Interviewer: The target is an HPr family phosphocarrier protein from Paenibacillus: MRVHEFAVKEQLSREQLVHISTEASRFSSTITITYSIGESEHRIDVKSLLGMMLMIVVPGSTIRMTAAGEDDLEALEYLIPMLEGSGQYLTTD

The starting antibody Fv, with heavy (HC) and light (LC) chains each numbered sequentially, is: VH: QVQLVQSGAEVKKPGASVKVSCKASGYTFDYSDFSWVRQAPGQGIEWMGWIDGGGGTTNYAQKVQGRVTMTTDRSTSTAYMDLRSLRSDDTAVYYCARSGFPSGKSLSSYSYMDVWGQGTTVTVSS VL: DVVMTQSPLSLPVTLGQPASISCRSSQSLLRPFGIIYLNWFQQRPGQSPRRLIYKGSKRASGVPDRFSGSGSGTDFTLKISRVEAEDVGFYYCMQSLGKTYTFGGGTKVEIK

Predicted structure:
Amino acid sequence: MRVHEFAVKEQLSREQLVHISTEASRFSSTITITYSIGESEHRIDVKSLLGMMLMIVVPGSTIRMTAAGEDDLEALEYLIPMLEGSGQYLTTD
Amino acid sequence: QVQLVQSGAEVKKPGASVKVSCKASGYTFDYSDFSWVRQAPGQGIEWMGWIDGGGGTTNYAQKVQGRVTMTTDRSTSTAYMDLRSLRSDDTAVYYCARSGFPSGKSLSSYSYMDVWGQGTTVTVSS
Amino acid sequence: DVVMTQSPLSLPVTLGQPASISCRSSQSLLRPFGIIYLNWFQQRPGQSPRRLIYKGSKRASGVPDRFSGSGSGTDFTLKISRVEAEDVGFYYCMQSLGKTYTFGGGTKVEIK
């Protein structure tokens, strides 16, 4: 199981969230995002399009991504740049 | 500047324990995994295990499973490796090494052991 | 566990000449999304190891361009195009594919 926290740099569009969920579904690992609003902790399955669409995260917010499975680190390395909103690292591997 | 500073040299007798510390500075501790490796005199590098700085998940090499405990203290940004039931063939230089996503950058690449401590000599002699 | 076999164990070289170090893994280090889980490290005499190459062929920051990595799957090569005196030391490959990491046995590079 791999766990990393990072800041979301840009607001994610609906299209970006759909793309992230679709790409996440290509991994065998379980992939979840955890974030807090006040004292409430929210947990989202990254493979769930509906879960991703309901995520409330603004630029500069810190989120925690957890991946568990055989390809867990590969999943984090592939998906984190998409959630950070950079885009430039999605094409250079 | 990212640094890993290890505790000083140790001399131990067989059957004792040793706990080596590795203090991290210059980056976010929780985004890092900390590997411990050792190098016996005149020998190659042997990986002992790693610990996740954020969640405390550990994975140990089979050769040291049951004798090693790796822990972290997030408040001091310090990783620890405790090796018990020491034997003479545990005599080595012990290194910590950081793996993780670079702090403050968009992350296309996880870095494996990109920062190393200075090493801690542990001598086990009767 | 993934076994890493490194050759040669000792590599005497002439200054200014090329050097080549081989590393073989017991299983493929190439994953479906194109990531290669092979790293190279240098250890100069009396120093901690430092990273040279990651993802099979990418140079770490500050590593001279005379160092190059190549290979995919199970067979990997570290090359030094023109050996310099500061290149003396030990070189290790390391696989980072799974939950446990494995180093090769090391190659000693020395000036003959």

Designer: Every structure and binding outcome here is predicted, not measured.

Interviewer: Should I worry that HC D52F with LC K55N might hurt binding?

Designer: Yes, binding is predicted to worsen. The substitutions remove charges from CDR-H2 and CDR-L2, but neither the starting design nor this variant docks convincingly, so contacts can't explain the decline.

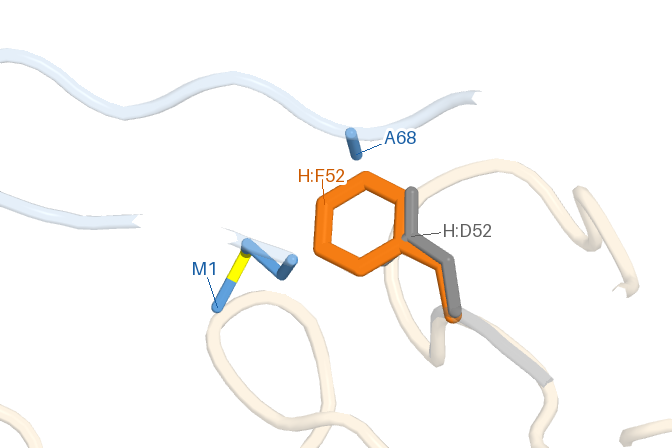
HC D52F near target Met1 and Ala68, with the old binder overlaid on the new pose; close-ups show old side chains gray, new ones orange and target residues blue. In every panel, a dashed line is a polar contact in that particular model; the text goes by what most predictions agree on, which may be fewer bonds.

Interviewer: Do HC S108N, HC Y110W and LC R31P make binding tighter or looser?

Designer: Looser, in the prediction. CDR-H3 gains bulk and CDR-L1 trades a charge for a rigid proline, yet no reliable pose emerges.

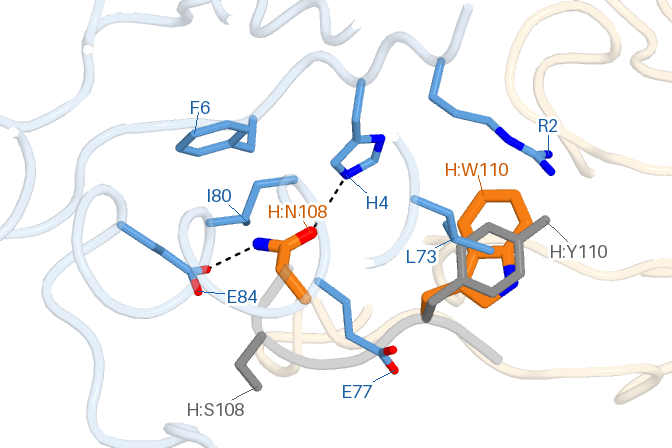
HC S108N and Y110W near target His4, Leu73, Glu77 and Glu84, with the old binder overlaid.

Interviewer: Is binding better or worse after HC S106V and LC I35L?

Designer: Predictably or not, it is modelled as worse. Valine replaces a CDR-H3 hydroxyl and leucine reshapes a hydrophobic CDR-L1 side chain, with no dependable interface to interpret.

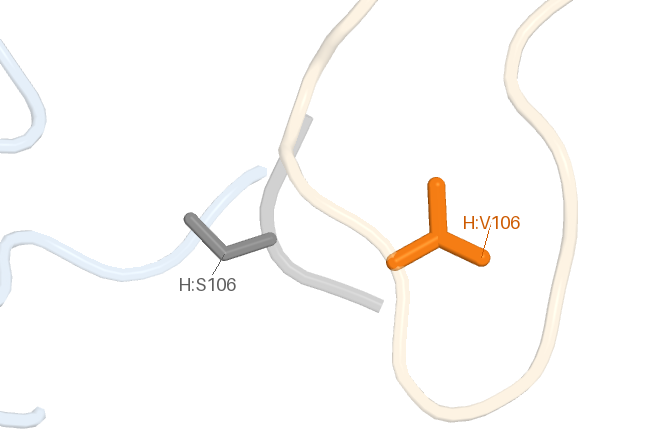
HC S106V with the old binder overlaid and no target residue near enough to draw.

Interviewer: Is there a risk in HC F101L with LC R31H?

Designer: Yes, predicted binding drops. CDR-H3 loses an aromatic ring and CDR-L1 a firm positive charge, though the placement is too uncertain to blame either.

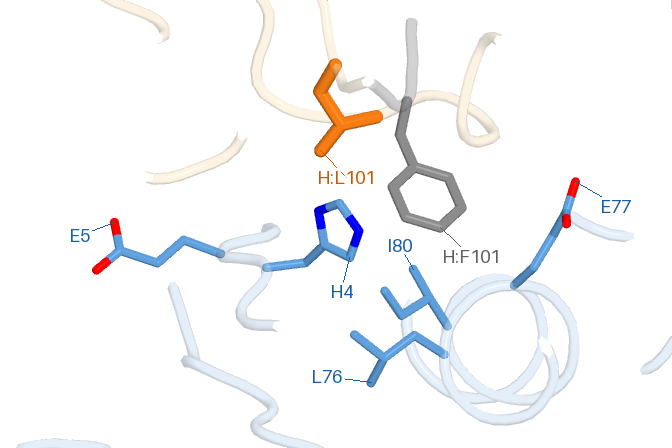
HC F101L near target His4, Leu76 and Ile80.

Interviewer: Do HC G55H and G104L tighten or loosen the grip?

Designer: They are expected to loosen it. Replacing glycines restricts CDR-H2 and CDR-H3, but without a trustworthy pose the cause is unclear. The starting design is still the parent sequence.

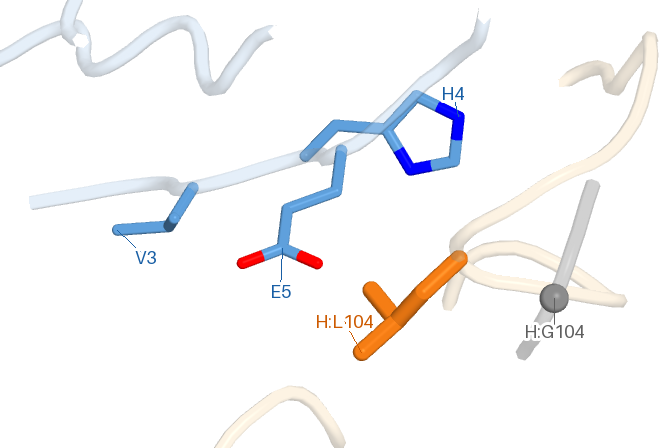
HC G104L near target Val3, His4 and Glu5, with the old binder overlaid.

Interviewer: Better or worse with HC L107Q and LC I35R?

Designer: Far better, by prediction, and a defined pose appears. LC Arg35 in CDR-L1 lies against the target's helical Glu77, while HC Gln107 in CDR-H3 only grazes target Lys9 and Tyr89. Arginine plausibly suits that acidic surface better than isoleucine, though the substitutions aren't tested separately. This becomes the parent sequence.

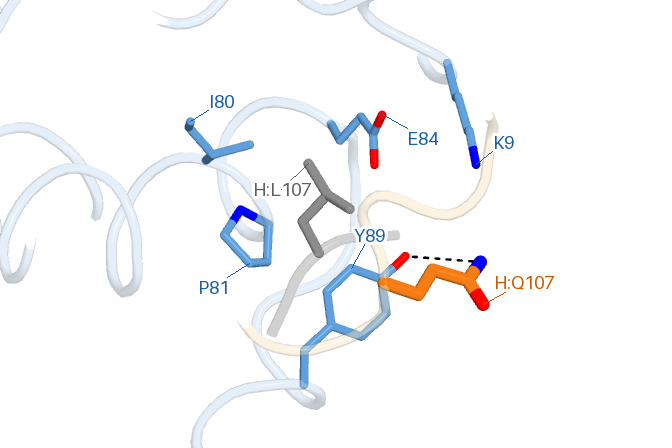
HC L107Q near target Lys9, Glu84 and Tyr89.

Interviewer: Could HC T57D with LC P32M spoil that?

Designer: No, predicted binding improves. In CDR-H2, HC Asp57 keeps threonine's hydrogen bond to the target's Met1 backbone and adds packing there. LC Pro32 merely brushed target Glu74, whereas the longer, flexible methionine reaches target Phe27. HC Asp33 also gains a hydrogen bond to target His4 as HC Tyr31 leaves it. Either substitution could be helping, and both carry forward.

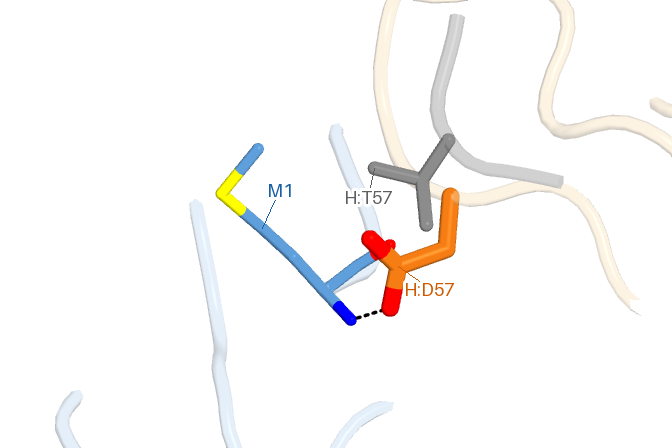
HC T57D beside target Met1.

Interviewer: Is binding tighter or looser with HC D52Y and Y110R?

Designer: Much looser in the model, which no longer settles on a pose. HC Asp52 had a salt bridge with target Arg2 and a hydrogen bond to the Val3 backbone. HC Tyr110 hydrogen-bonded to Arg2 and packed against target Leu73 and Glu77. Removing an acid and adding a base near Arg2 may be unfavorable, as may the bulk at 52.

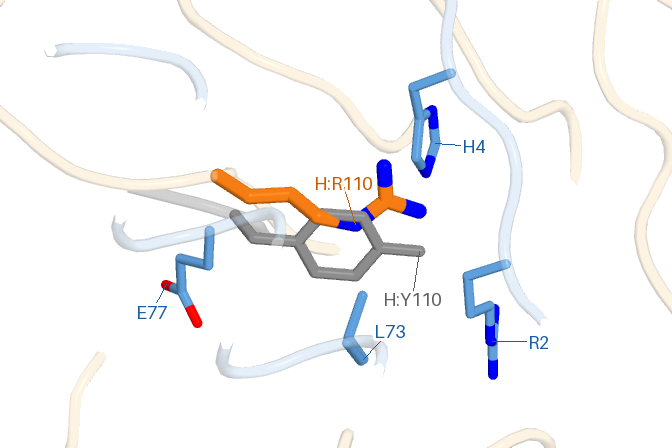
HC Y110R near target Arg2, His4, Leu73 and Glu77.

Interviewer: Do HC W50S and LC K58R help or hurt?

Designer: They hurt predicted binding badly. HC Trp50 in CDR-H2 rested against target Arg2, and the small serine makes no lasting contact. LC Arg58 forms a salt bridge with target Asp93 that lysine lacked, but despite this and other gains, HC hydrogen bonds to target Val3, His4 and Arg64 disappear. I suspect the loosened hold on those strands outweighs the additions.

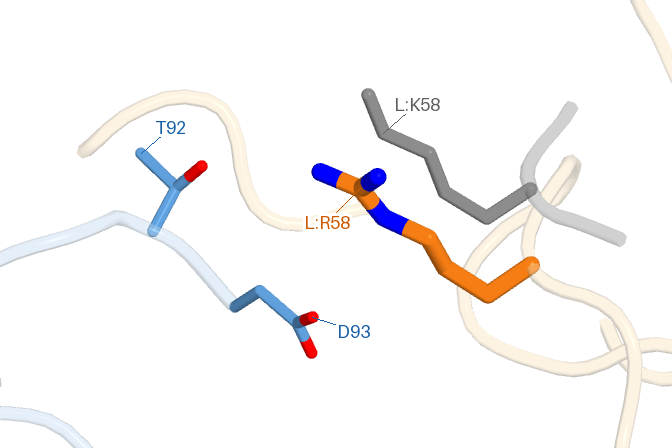
LC K58R near target Thr92 and Asp93.

Interviewer: Should HC G54S with S109T concern me?

Designer: Yes, predicted binding falls sharply. The HC Gly54 backbone hydrogen-bonded to target Arg64, and serine loses that. In CDR-H3, HC Ser109 bonded to target Asp93, while threonine bonds to Glu77 instead. HC Asp52 loses target Arg2, HC Asp33 loses His4, and HC Asp30 comes close to the like-charged Glu5. Small additions seem able to unsettle a whole polar network.

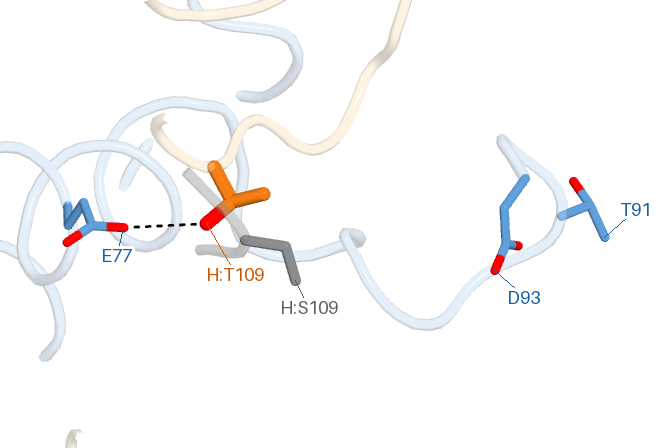
HC S109T near target Glu77, Thr91 and Asp93.

Interviewer: Tighter or looser with HC Y112L and LC F33W?

Designer: Neither; predicted binding is about the same. HC Leu112 gives up tyrosine's packing on target Leu73. LC Phe33 touched target Arg26, Phe27, Tyr78 and Leu90, while tryptophan keeps only Tyr78. The lost contacts may be dispensable, and the parent sequence stays.

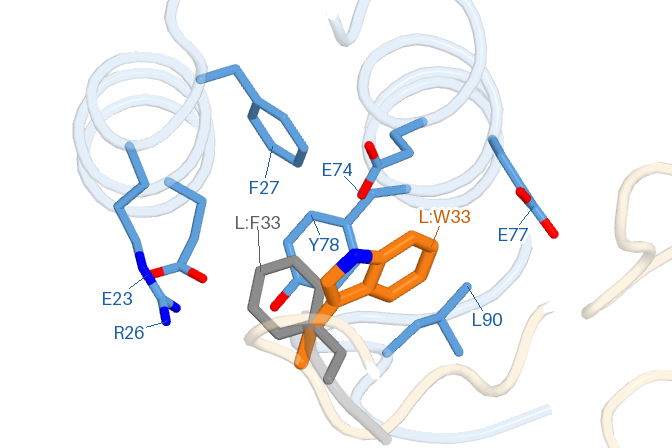
LC F33W near target Arg26, Phe27, Tyr78 and Leu90.

Interviewer: Better or worse after HC D52L and Q107P?

Designer: Neither, the prediction is similar. HC Leu52 still packs on target Arg2 but loses aspartate's salt bridge and its bond to the Val3 backbone. HC Pro107 skims target Glu84, where glutamine had no persistent contact. The pose shifts, dropping hydrogen bonds to target His4, Arg64 and Gly69, while HC Tyr31 engages Val3 and Glu5 and HC Phe101 meets Leu73. These changes may cancel. Neither substitution is kept.

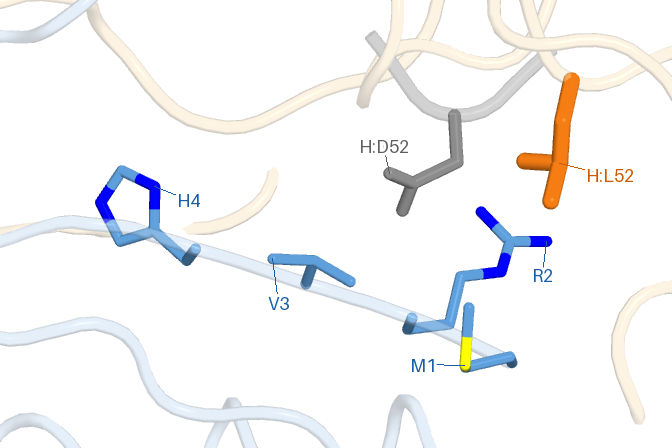
HC D52L near target Met1, Arg2, Val3 and His4.

Interviewer: Might HC D33E with S106A damage binding?

Designer: Yes, severely, according to the prediction. In CDR-H1, HC Glu33 keeps aspartate's salt bridge with target Arg2 but loses the hydrogen bond to His4. HC Asp52 and Tyr110 lose their polar links to Arg2 too. HC position 106 only trades glancing contact with target Lys9 and Glu84 for Ser86, so I suspect the longer acid disturbs the arrangement around Arg2.

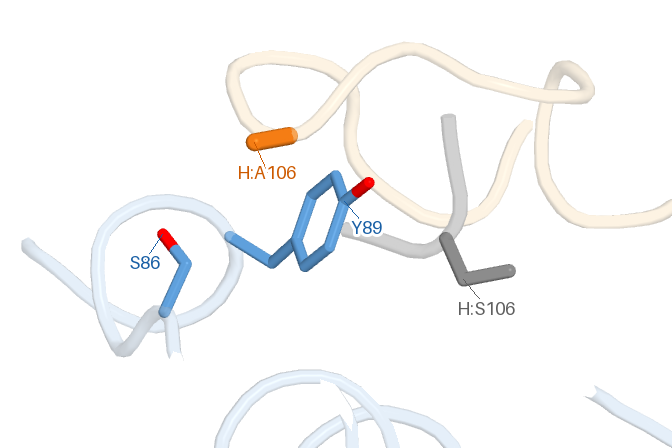
HC S106A near target Ser86 and Tyr89, with the old binder overlaid.

Interviewer: Do HC D52L, HC Y110F and LC F33H bind more tightly or more loosely than the parent sequence?

Designer: More tightly, in the model. HC Leu52 again keeps only packing on target Arg2. HC Phe110 loses tyrosine's hydrogen bond to Arg2 but stays against Leu73 and Glu77, and LC His33 retains just target Tyr78 from phenylalanine's contacts. As the pose shifts, HC Tyr31 engages target Val3 and Glu5 and HC Asp33 packs on Arg2, while HC Trp50, Asp33 and Gly54 release Arg2, His4 and Arg64 respectively. The new seating may explain the gain, though no substitution can be credited alone. All three enter the parent sequence.

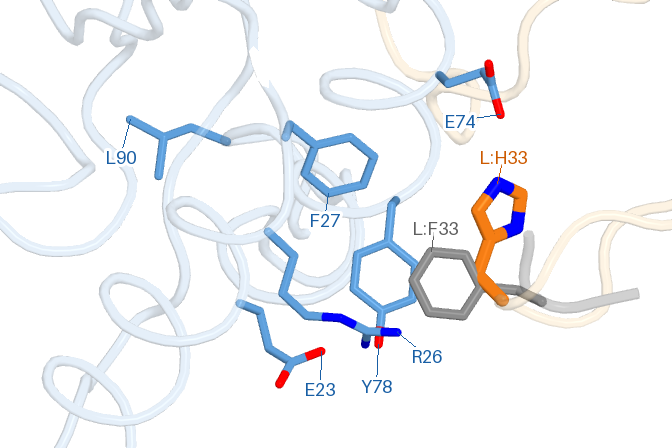
LC F33H near target Arg26, Phe27, Tyr78 and Leu90.

Interviewer: Better or worse with HC K105F, S108H and F110L?

Designer: Far worse, as modelled. HC Lys105 lay against target Tyr89, and HC Ser108 hydrogen-bonded to target His4 and Glu84; their replacements hold neither site. HC Leu110 preserves the packing on target Leu73 and Glu77 and adds a backbone hydrogen bond to Glu77. But the pose moves, and HC Tyr112 and LC Arg35 lose hydrogen bonds to that glutamate. Histidine may be too large for serine's place.

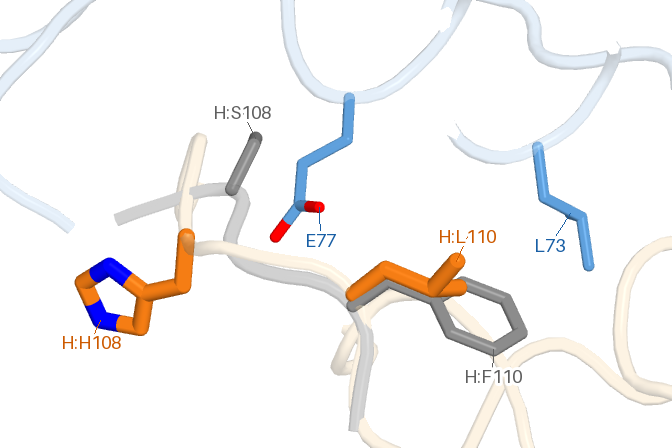
HC S108H and F110L near target Leu73 and Glu77, with the old binder overlaid.

Interviewer: Should I be wary of HC G54D with LC K58I?

Designer: Yes, computed binding weakens. Neither position holds the target before or after, yet HC Ser108 loses target His4 and its backbone bond to Glu84. The effect looks indirect, and the contacts don't reveal its route.

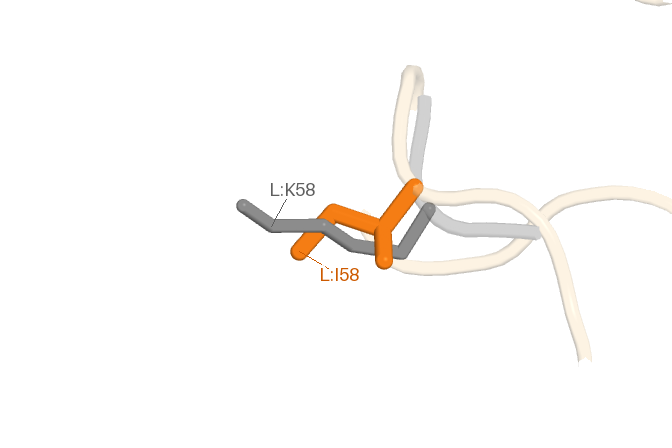
LC K58I, with no target residue near enough to draw.

Interviewer: Tighter or looser after HC F101V and G104R?

Designer: Much looser, by prediction. HC Phe101 spanned target His4, Leu76 and Ile80, whereas the shorter valine reaches only His4. HC Arg104, like the glycine, finds no stable partner. The pose shifts, and although LC Met32 picks up target Arg26, HC Ser108 loses hydrogen bonds to His4 and Glu84. Lost hydrophobic packing is a likely cause, though reduced loop flexibility could contribute.

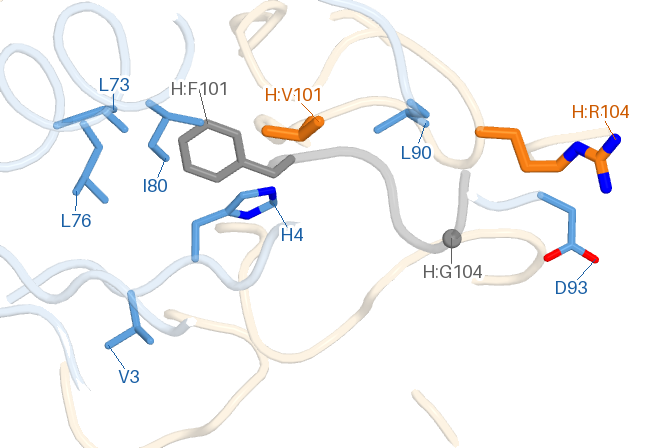
HC F101V and G104R near target His4, Leu76 and Ile80.

Interviewer: Which design comes out best overall?

Designer: The one carrying HC D52L, T57D, L107Q and Y110F with LC P32M, F33H and I35R. Its modelled interface is confident, and it is predicted to bind far better than the starting design.

Its sequence is: VH: QVQLVQSGAEVKKPGASVKVSCKASGYTFDYSDFSWVRQAPGQGIEWMGWILGGGGDTNYAQKVQGRVTMTTDRSTSTAYMDLRSLRSDDTAVYYCARSGFPSGKSQSSFSYMDVWGQGTTVTVSS VL: DVVMTQSPLSLPVTLGQPASISCRSSQSLLRMHGRIYLNWFQQRPGQSPRRLIYKGSKRASGVPDRFSGSGSGTDFTLKISRVEAEDVGFYYCMQSLGKTYTFGGGTKVEIK

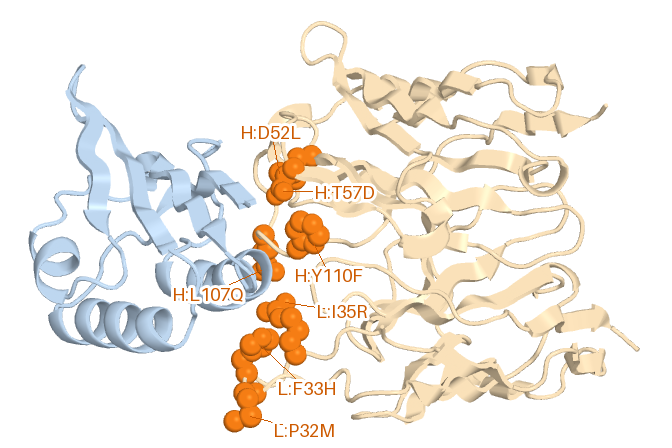
The final complex, with the target pale blue, the binder pale orange and side chains that differ from the start as orange spheres.

Interviewer: What does this target want from a binder?

Designer: The predictions favor positive and hydrogen-bonding side chains along its acidic helix. LC Arg35 forms a salt bridge with target Glu77, LC Arg31 with Glu74 and LC Lys99 with Asp72, while LC Tyr37 and HC Tyr112 hydrogen-bond to Glu77. Rings cover the helix's hydrophobic residues: HC Phe101 on Leu76 and Ile80, HC Phe110 and Tyr112 on Leu73, and LC His33 on Tyr78.

At the target's N-terminal end, they favor a short acid, HC Asp33, against Arg2, with HC Leu52 packing alongside. HC Asp57 bonds to the Met1 backbone, and HC Tyr31 to Glu5 and Arg64. Small, polar HC Ser108 links target His4 and Glu84, and HC Lys105 rests on Tyr89.

They argue against aromatics at HC 52, lengthening HC Asp33, enlarging HC Ser108, shrinking HC Trp50 or Phe101, and replacing HC Gly54 or Gly104. Each was tried only alongside other substitutions, so these cautions are inferences.